# What does PqqD ask of a nanobody?

## The target and its site

What is the target? It is coenzyme PQQ synthesis protein D (PqqD) from *Nocardiopsis*, a small protein that helps make the redox cofactor PQQ by binding its precursor peptide. The chain shown may be one domain of it.

Target sequence: MTGFTPAPGVRYAGTDDGAMLLDLSAGKFFGLNPTAATMWRFLACGTSPEETALRLASDLGVSAEQLVEDVRSLTAALLDRGLLSEEVSAP

What is the binder? It is a nanobody, a single antibody domain that makes contact mainly through three loops, CDR1, CDR2 and CDR3. Residues are numbered sequentially along each chain.

Starting binder sequence: EVQLQASGGGLVQAGGSLRLSCAASGRSISDAPVAWFRQAPGKEREFVTAISRRDGSTSYTDSVKGRFTISRDNAKNTVYLEMNSLKPEDTAVYYCATQAPGLSIISPDPRDYDYWGQGTQVTVSS

Here is the predicted structure of the unmutated complex.
Amino acid sequence: MTGFTPAPGVRYAGTDDGAMLLDLSAGKFFGLNPTAATMWRFLACGTSPEETALRLASDLGVSAEQLVEDVRSLTAALLDRGLLSEEVSAP
Amino acid sequence: EVQLQASGGGLVQAGGSLRLSCAASGRSISDAPVAWFRQAPGKEREFVTAISRRDGSTSYTDSVKGRFTISRDNAKNTVYLEMNSLKPEDTAVYYCATQAPGLSIISPDPRDYDYWGQGTQVTVSS
Repeated sequence: MTGFTPAPGVRYAGTDDGAMLLDLSAGKFFGLNPTAATMWRFLACGTSPEETALRLASDLGVSAEQLVEDVRSLTAALLDRGLLSEEVSAP
Repeated sequence: EVQLQASGGGLVQAGGSLRLSCAASGRSISDAPVAWFRQAPGKEREFVTAISRRDGSTSYTDSVKGRFTISRDNAKNTVYLEMNSLKPEDTAVYYCATQAPGLSIISPDPRDYDYWGQGTQVTVSS
């Protein structure tokens, strides 16, 4: 089962309006809105995009199907930018 | 999934003005960064301007500063590029772009943008 972890050198700081990710290796900051900040916290702890969407959809009272697409899109973008890393499960 | 539609291009005399629109559907872009890029024949796509989600901060490439203005109309889910004092060097296909849901960065790097509209041609004659 593929899980995720923050990429090396990525720091998280909560804000009143979501969060900020600091990529120390690239010297960049990335803003997350409140919903994306919650998605990050699940993903960064190893939660799959599908399970992340289910948990968040229940809290928001919205369709998990549409939210899964958003979580997958965010996950792909975070991986592409080197903010998340895929973690291969240890044997 | 967000769909972006860039429009408003055309042929204009040097010194003239045009207003480009980037209309979004499928997702609200009121809380998203939006950027304009342009590509002249035989050249790489270059950053023109961007507007941030929150504070509405703007960034412009030096060659358009003072002549171009980016703005956002959240009620219409649309971002505009007002182009004034146009020069032949501004001739290009103009593209708008935004980021994956929830991400927010102002960047001149096209790799930091996840969704792109079809381009609109701007041609400035002398």

Where does it sit? It lies against a target strand, Lys28 to Leu32, the neighbouring loop residue Asn33, and a helix carrying Asp70, Ser73, Leu74 and Arg81. At the start, the binder's Arg53 and Arg54 in CDR2 pair with the target's Asp17, while CDR3 covers strand and helix.

Is any of this measured? No. Every structure and every verdict on binding here is a computed prediction, with no assay behind it.

## The second and third loops on strand and helix

How does a step with tryptophan in place of Pro101 and alanine in place of Ser104, both in CDR3, change binding to the target?

It is predicted to erode binding, so the starting design stays the running best. Pro101 rests on the target's Asp70, and Ser104 pairs backbone to backbone with Gly31 and packs against it. The model finds no reliable placement for the variant, so its new contacts cannot be read. Alanine offers less surface to Gly31, which may contribute, but the two edits are not separated.

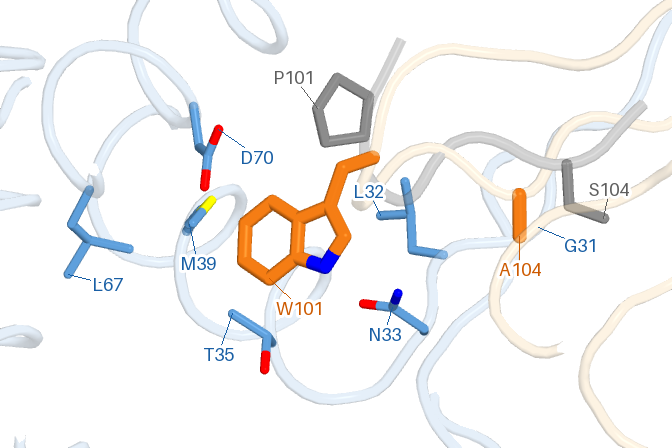
Close-up of tryptophan in place of Pro101 and alanine in place of Ser104, old side chains gray, new ones orange, and target residues including Gly31 and Asp70 blue. Throughout, dashed lines are the polar contacts of just the one model drawn; the text follows the consensus of the predictions, so the two can differ.

If glutamine in place of Arg27 (CDR1) and leucine in place of Arg53 (CDR2) were the only differences from the running best, would predicted binding remain the same?

No, it would increase, and both edits are carried forward. Arg53 gives up its salt bridge with the target's Asp17 and its packing on Asn33, and Leu53 has no lasting contact of its own. Residue 27 touches nothing steadily before or after. The gains lie elsewhere: Ser28 hydrogen-bonds to Asp70, Ile29 packs on Asp70, and Ile105 packs on Gly31. These may outweigh the lost salt bridge, though the contacts do not show which edit brings them.

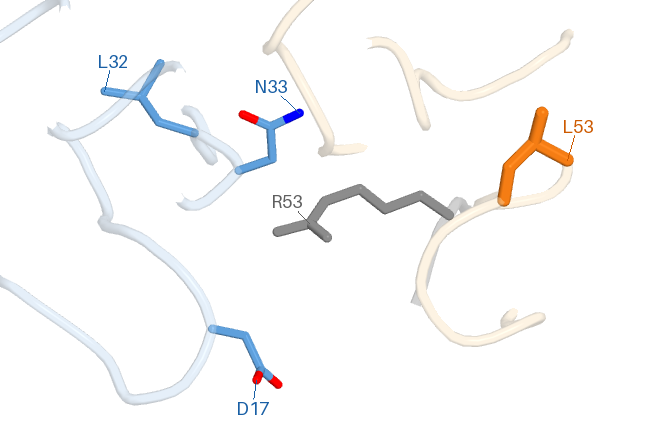
Close-up of leucine in place of Arg53, with the target's Asp17, Leu32 and Asn33.

Is predicted binding worse or better with tyrosine in place of Ser104, lysine in place of Arg111 and tryptophan in place of Asp114, all in CDR3?

Much worse; the running best stands. Ser104 holds Gly31 through a backbone pairing and a side-chain hydrogen bond to Gly31's backbone. Asp114 forms a salt bridge with the target's Arg81, while Arg111 has no steady partner. The variant's pose is too uncertain to show what replaces them. Tryptophan carries no charge to pair with Arg81, a possible cost, but three edits arrive together.

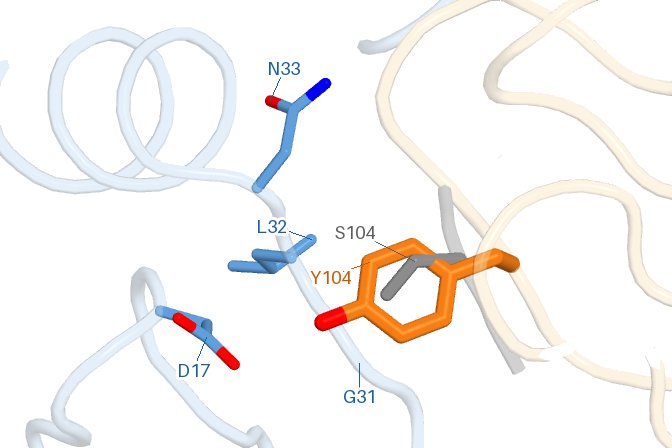
Close-up of tyrosine in place of Ser104, with the target's Asp17, Gly31, Leu32 and Asn33.

## The first loop beside the helix

Is binding to the target preserved with asparagine in place of Ile29 (CDR1) and tyrosine in place of Gln99 (CDR3)?

No, it is predicted to be greatly reduced, and neither edit is kept. Ile29 packs on the target's Met39, Leu67 and Asp70; Gln99 only grazes Arg81. No dependable model of the new contacts emerges. Asparagine is polar where isoleucine meets the greasy Met39 and Leu67, a plausible reason for the loss.

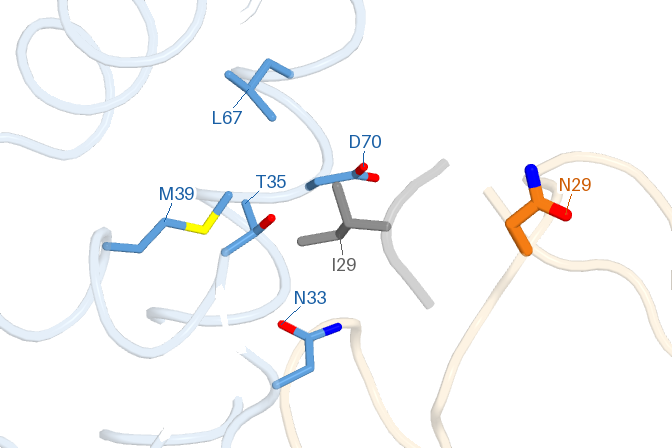
Close-up of asparagine in place of Ile29, the variant laid onto the earlier design's pose, with the target's Met39, Leu67 and Asp70.

Does a step with valine in place of Ile29, glycine in place of Ala100 and arginine in place of Tyr113 favour or disfavour binding to the target?

It strongly disfavours binding, by prediction, and the running best is unchanged. Valine keeps the greasy character of Ile29 but is smaller. In CDR3, Ala100 lightly meets the target's Ser73, Leu74 and Ala77, and Tyr113 brushes Arg81. The variant cannot be placed with any certainty. Arg113 would bring a positive charge near the target's own Arg81, which may repel it.

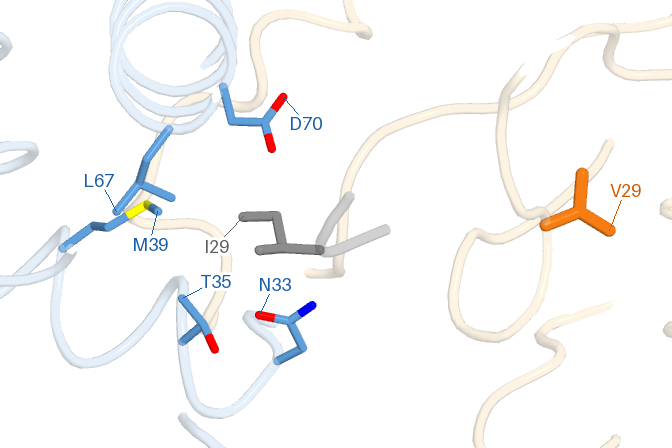
Close-up of valine in place of Ile29, the variant laid onto the earlier design's pose, with the target's Met39, Leu67 and Asp70.

How do tyrosine in place of Ser28 (CDR1), tryptophan in place of Asp109 and valine in place of Tyr113 (both CDR3) change binding to the target?

Together they are predicted to weaken it, so none is carried forward. Ser28 packs on the target's Gln66 and hydrogen-bonds to Asp70. Asp109 lies close to Lys28, and Tyr113 has slight contact with Arg81. What the new side chains touch is left unresolved. Losing Asp109's negative charge near the positive Lys28 may hurt, but that is only one of three changes.

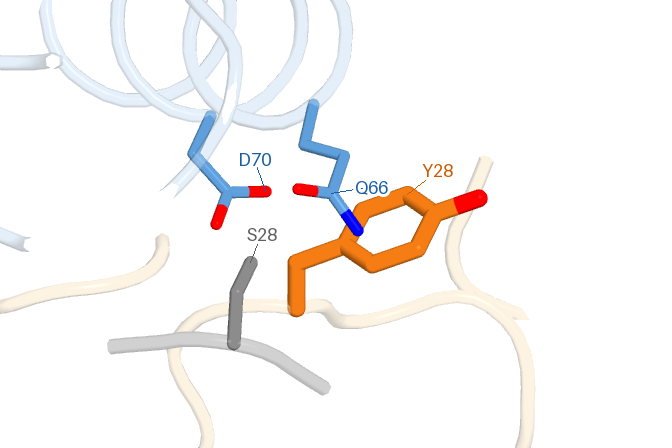
Close-up of tyrosine in place of Ser28, with the target's Gln66 and Asp70.

If histidine in place of Ser28, lysine in place of Pro101 and tryptophan in place of Gly102 were the only differences from the running best, would binding remain the same?

No, it would decrease sharply, according to the model, and the running best holds. Ser28 has its hydrogen bond to the target's Asp70, Pro101 packs on Asp70 and Ser73, and Gly102 pairs backbone to backbone with Asn33. None of these can be traced in the variant, whose pose is unreliable. Tryptophan puts great bulk where glycine has no side chain, which may disturb the pairing with Asn33.

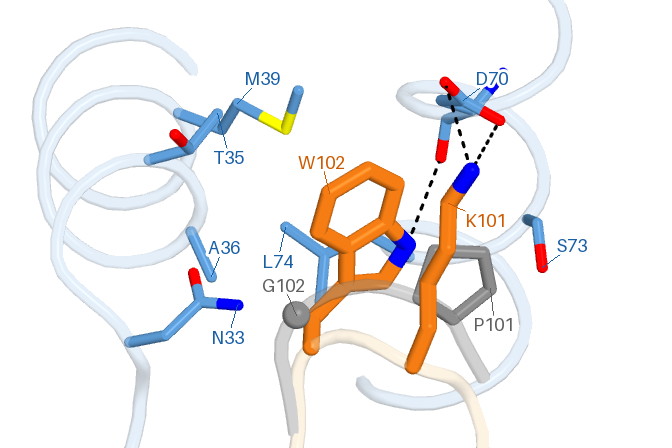
Close-up of tryptophan in place of Gly102 and lysine in place of Pro101, with target residues including Asn33, Asp70 and Ser73.

## The third loop and its neighbours

Is predicted binding worse or better with lysine in place of Arg54 (CDR2), aspartate in place of Leu103 and phenylalanine in place of Tyr115 (both CDR3)?

Far worse, and the step is set aside. Arg54 packs on the target's Asp17 and hydrogen-bonds to its backbone, Leu103 packs on Leu74, and Tyr115 hydrogen-bonds to Ser73. The prediction gives no trustworthy view of their replacements. Aspartate sets a charge against greasy Leu74, a likely penalty, though its share cannot be isolated.

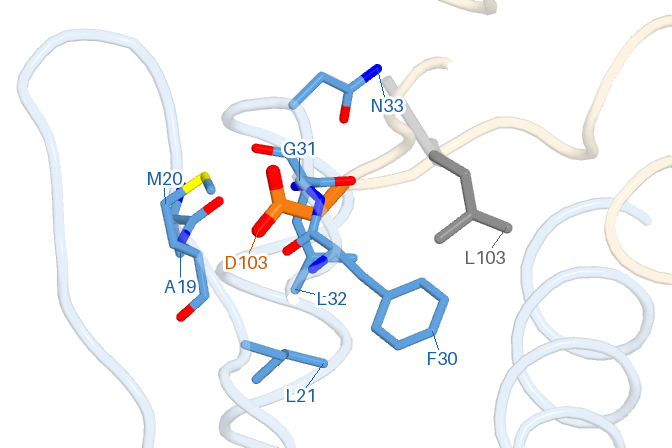
Close-up of aspartate in place of Leu103, the variant laid onto the earlier design's pose, with target residues including Phe30, Gly31 and Leu32.

Is binding to the target preserved with threonine in place of Pro101 and glutamine in place of Ser104?

No, it is predicted to fall steeply, and both edits are dropped. Pro101 packs on the target's Asp70 and Ser73, while Ser104 bonds to Gly31 through both backbone and side chain. The variant's own contacts remain unknown. Glutamine is still polar, so lost polarity is not an obvious culprit, and the contacts do not explain the size of the drop.

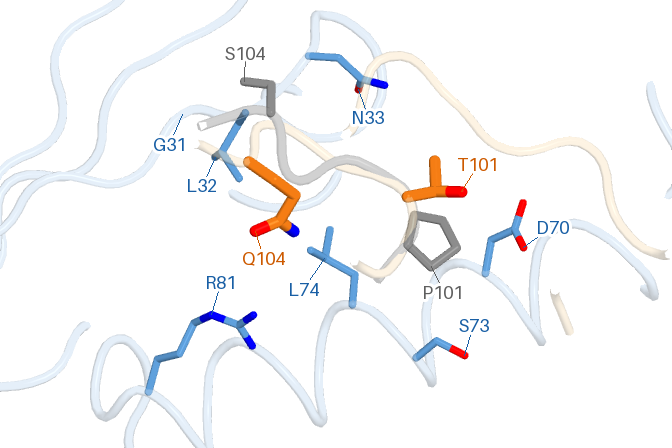
Close-up of glutamine in place of Ser104 and threonine in place of Pro101, the variant laid onto the earlier design's pose, with target residues including Gly31, Asp70 and Ser73.

Do glycine in place of Ala100, arginine in place of Gly102 and glutamate in place of Asp112 favour or disfavour binding to the target?

They heavily disfavour it in the prediction, leaving the running best as it was. Ala100 touches the helix lightly, Gly102 pairs with the target's Asn33 through its backbone, and Asp112 forms a salt bridge with Lys28 plus a backbone hydrogen bond to Arg81. The new arrangement cannot be modelled reliably. Glutamate keeps the negative charge, so the bulk of Arg102 is one possible cause.

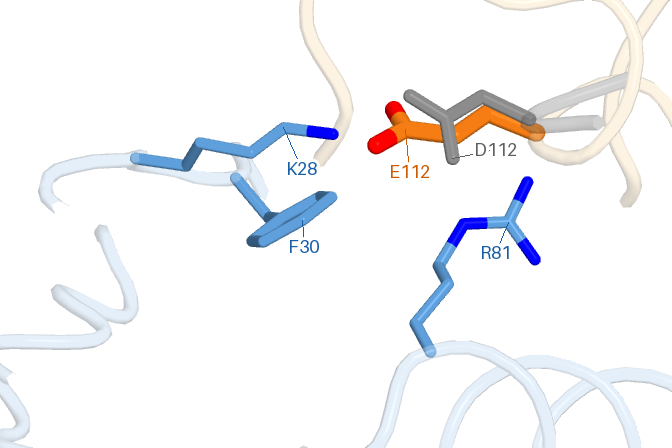
Close-up of glutamate in place of Asp112, the variant laid onto the earlier design's pose, with the target's Lys28, Phe30 and Arg81.

How does a step with tyrosine in place of Pro33 (CDR1), tyrosine in place of Ser104 and tryptophan in place of Asp114 (both CDR3) change binding to the target?

It is predicted to boost binding greatly, and all three edits are carried forward. Tyr104 keeps the backbone pairing with the target's Gly31 and packs on Gly31 and Leu32. Trp114 trades the salt bridge with Arg81 for packing on Ala77, Asp80 and Arg81, plus a hydrogen bond to Asp80. Tyr33 makes no steady contact. Gln27 now reaches Glu69 and Asp70, while Ser28 and Ile29 lose their contacts with Asp70, and Ile105 its packing on Gly31.

The large aromatic surfaces probably help, but not unconditionally: the same Tyr104 and Trp114 appear in the earlier step that includes Lys111 and lacks Tyr33. Which of those two differences matters is unresolved.

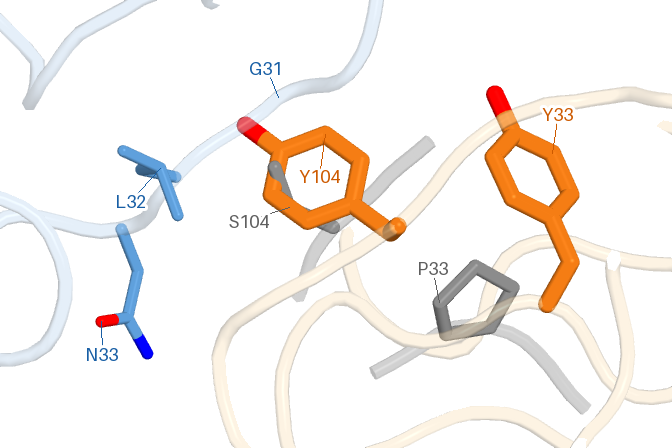
Close-up of tyrosine in place of Ser104 and tyrosine in place of Pro33, with the target's Gly31, Leu32 and Asn33.

## The first and third loops around Asn33 and the strand

If asparagine in place of Ser30 and glycine in place of Asp31, both in CDR1, were the only differences from the running best, would binding remain the same?

No, it would decrease markedly, the model suggests, so neither is adopted. Ser30 sits lightly by the target's Asn33, while Asp31 hydrogen-bonds to Asn33 and packs on it. The variant's interface is not resolved. Glycine has no side chain with which to hold Asn33, a likely part of the loss.

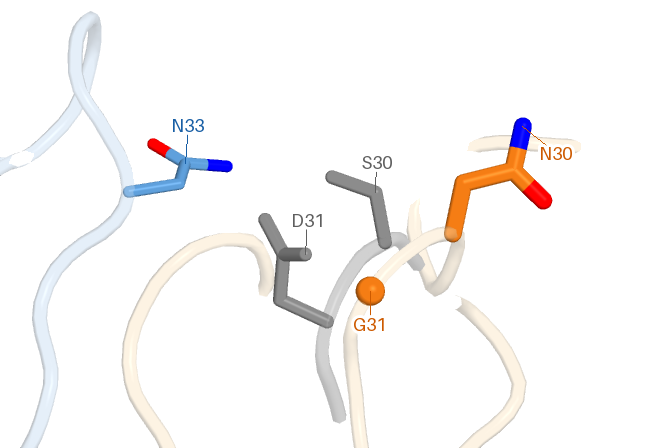
Close-up of glycine in place of Asp31 and asparagine in place of Ser30, with the target's Asn33.

Is predicted binding worse or better with tyrosine in place of Asp31 and tyrosine in place of Ile105 (CDR3)?

Much worse, and the running best remains. Asp31 again stands to lose its grip on the target's Asn33. Ile105 packs on Lys28, Phe29 and Phe30. Where either tyrosine would settle is unclear. Tyr105 is larger and more polar than isoleucine, so it may suit that strand surface less well.

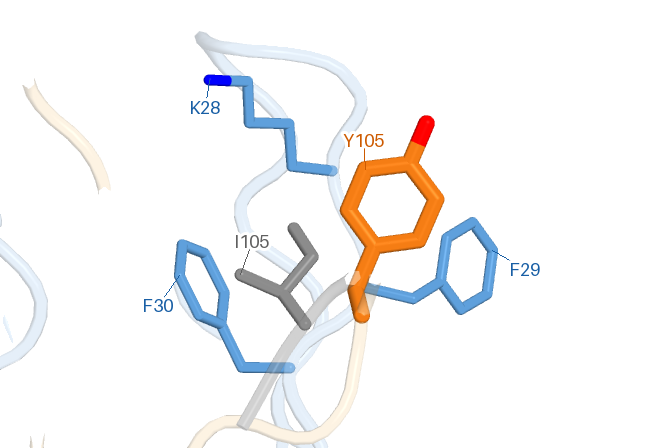
Close-up of tyrosine in place of Ile105, the variant laid onto the earlier design's pose, with the target's Lys28, Phe29 and Phe30.

Is binding to the target preserved with aspartate in place of Gly102, phenylalanine in place of Tyr104 and glycine in place of Tyr115?

No, it is expected to be much reduced, and the edits go no further. Gly102 pairs with the target's Asn33 and Tyr104 with Gly31, both through backbone; Tyr104 also packs on Gly31 and Leu32, and Tyr115 just reaches Ser73. The variant yields no firm pose. Phenylalanine keeps the aromatic ring, and Tyr104's listed contacts do not need its hydroxyl, so they do not explain a loss there. Aspartate's added charge and bulk at 102 are a more likely cause.

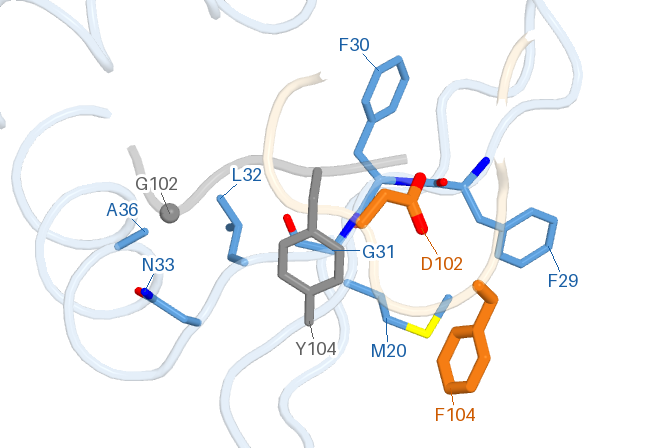
Close-up of phenylalanine in place of Tyr104 and aspartate in place of Gly102, the variant laid onto the earlier design's pose, with target residues including Gly31, Leu32 and Asn33.

Does a step with proline in place of Ala100 and serine in place of Asp112 favour or disfavour binding to the target?

It disfavours binding strongly, by prediction, and is not kept. Ala100 has only light contact with the target's Ser73 and Ala77. Asp112 packs on Lys28 and forms salt bridges with both Lys28 and Arg81. No clear picture of the altered loop is available. Serine is uncharged and cannot form those salt bridges, which probably accounts for some of the damage.

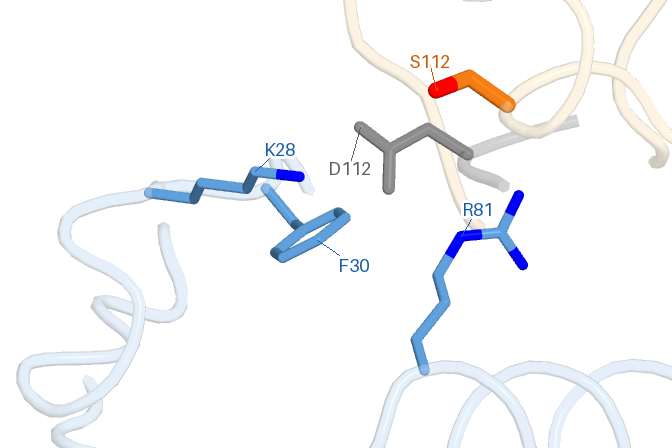
Close-up of serine in place of Asp112, with the target's Lys28, Phe30 and Arg81.

How do asparagine in place of Gln27 and leucine in place of Asp31, both in CDR1, change binding to the target?

They are predicted to erode it, and the running best stays. Here the new contacts are visible. Gln27 packs on the target's Glu69 and bonds to its backbone, to Asp70 and to Ser73; Asn27 merely comes near Asp70. Asp31 holds Asn33, whereas Leu31 holds nothing steadily. Ser28 gains bonds to Gln66 and Asp70, and Ile29 packs on Thr35, but Glu1 loses Glu69, Tyr104 loses Leu32 and Ile105 loses Phe29. Asparagine's shorter side chain probably explains the lost reach at 27.

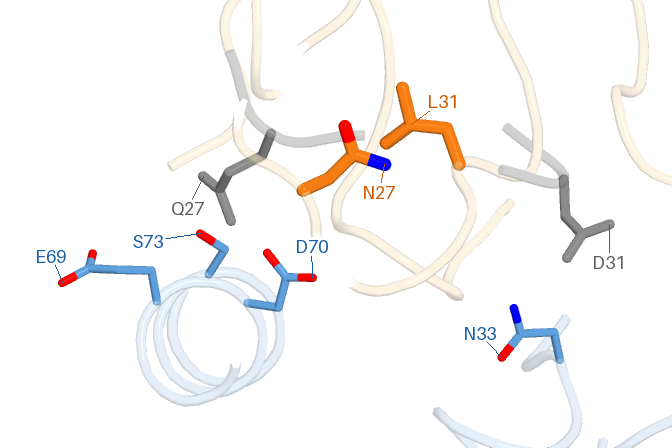
Close-up of asparagine in place of Gln27 and leucine in place of Asp31, with the target's Asn33, Glu69, Asp70 and Ser73.

## The whole complex

Which design is best overall? It is the one carrying Gln27, Tyr33, Leu53, Tyr104 and Trp114, predicted to bind far better than the start.

Final binder sequence: EVQLQASGGGLVQAGGSLRLSCAASGQSISDAYVAWFRQAPGKEREFVTAISLRDGSTSYTDSVKGRFTISRDNAKNTVYLEMNSLKPEDTAVYYCATQAPGLYIISPDPRDYWYWGQGTQVTVSS

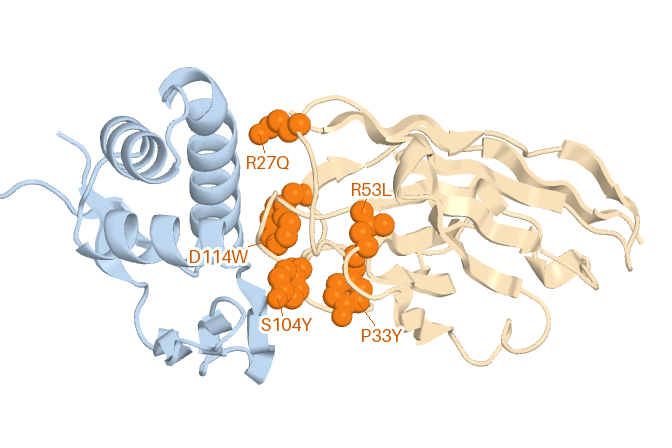
The whole final complex, target pale blue and binder pale orange, with the side chains that differ from the start as orange spheres.

## What this target wants from a binder

Which positions carry the interface? In the final model, CDR3 does most of the work. Leu103 packs on the target's Phe30, Leu32, Leu74 and Leu78, and Ile105 on Lys28, Phe29 and Phe30, so the predictions favor greasy side chains at both. Asp109 and Asp112 answer Lys28, and Asp112 also answers Arg81. Negative charge suits these spots, though glutamate at 112 sits in a failed group, so charge alone may not be enough.

Where do aromatics belong? At 104 and 114, where tyrosine and tryptophan spread over Gly31 and Leu32, and over Ala77, Asp80 and Arg81. Their benefit appears only alongside Tyr33 and without Lys111.

What does CDR1 need? Gln27, long enough to reach Glu69, Asp70 and Ser73, and Asp31, to hold Asn33. Glycine, tyrosine and leucine at 31 all come in weaker designs, each time with a second edit.

What is best avoided? Side chains at Gly102, since tryptophan, arginine and aspartate all fall in groups predicted to do far worse, and replacements for Pro101, though no edit there is tested alone. A salt bridge is not always worth defending either: those of Arg53 and Asp114 both disappear in steps predicted to improve binding.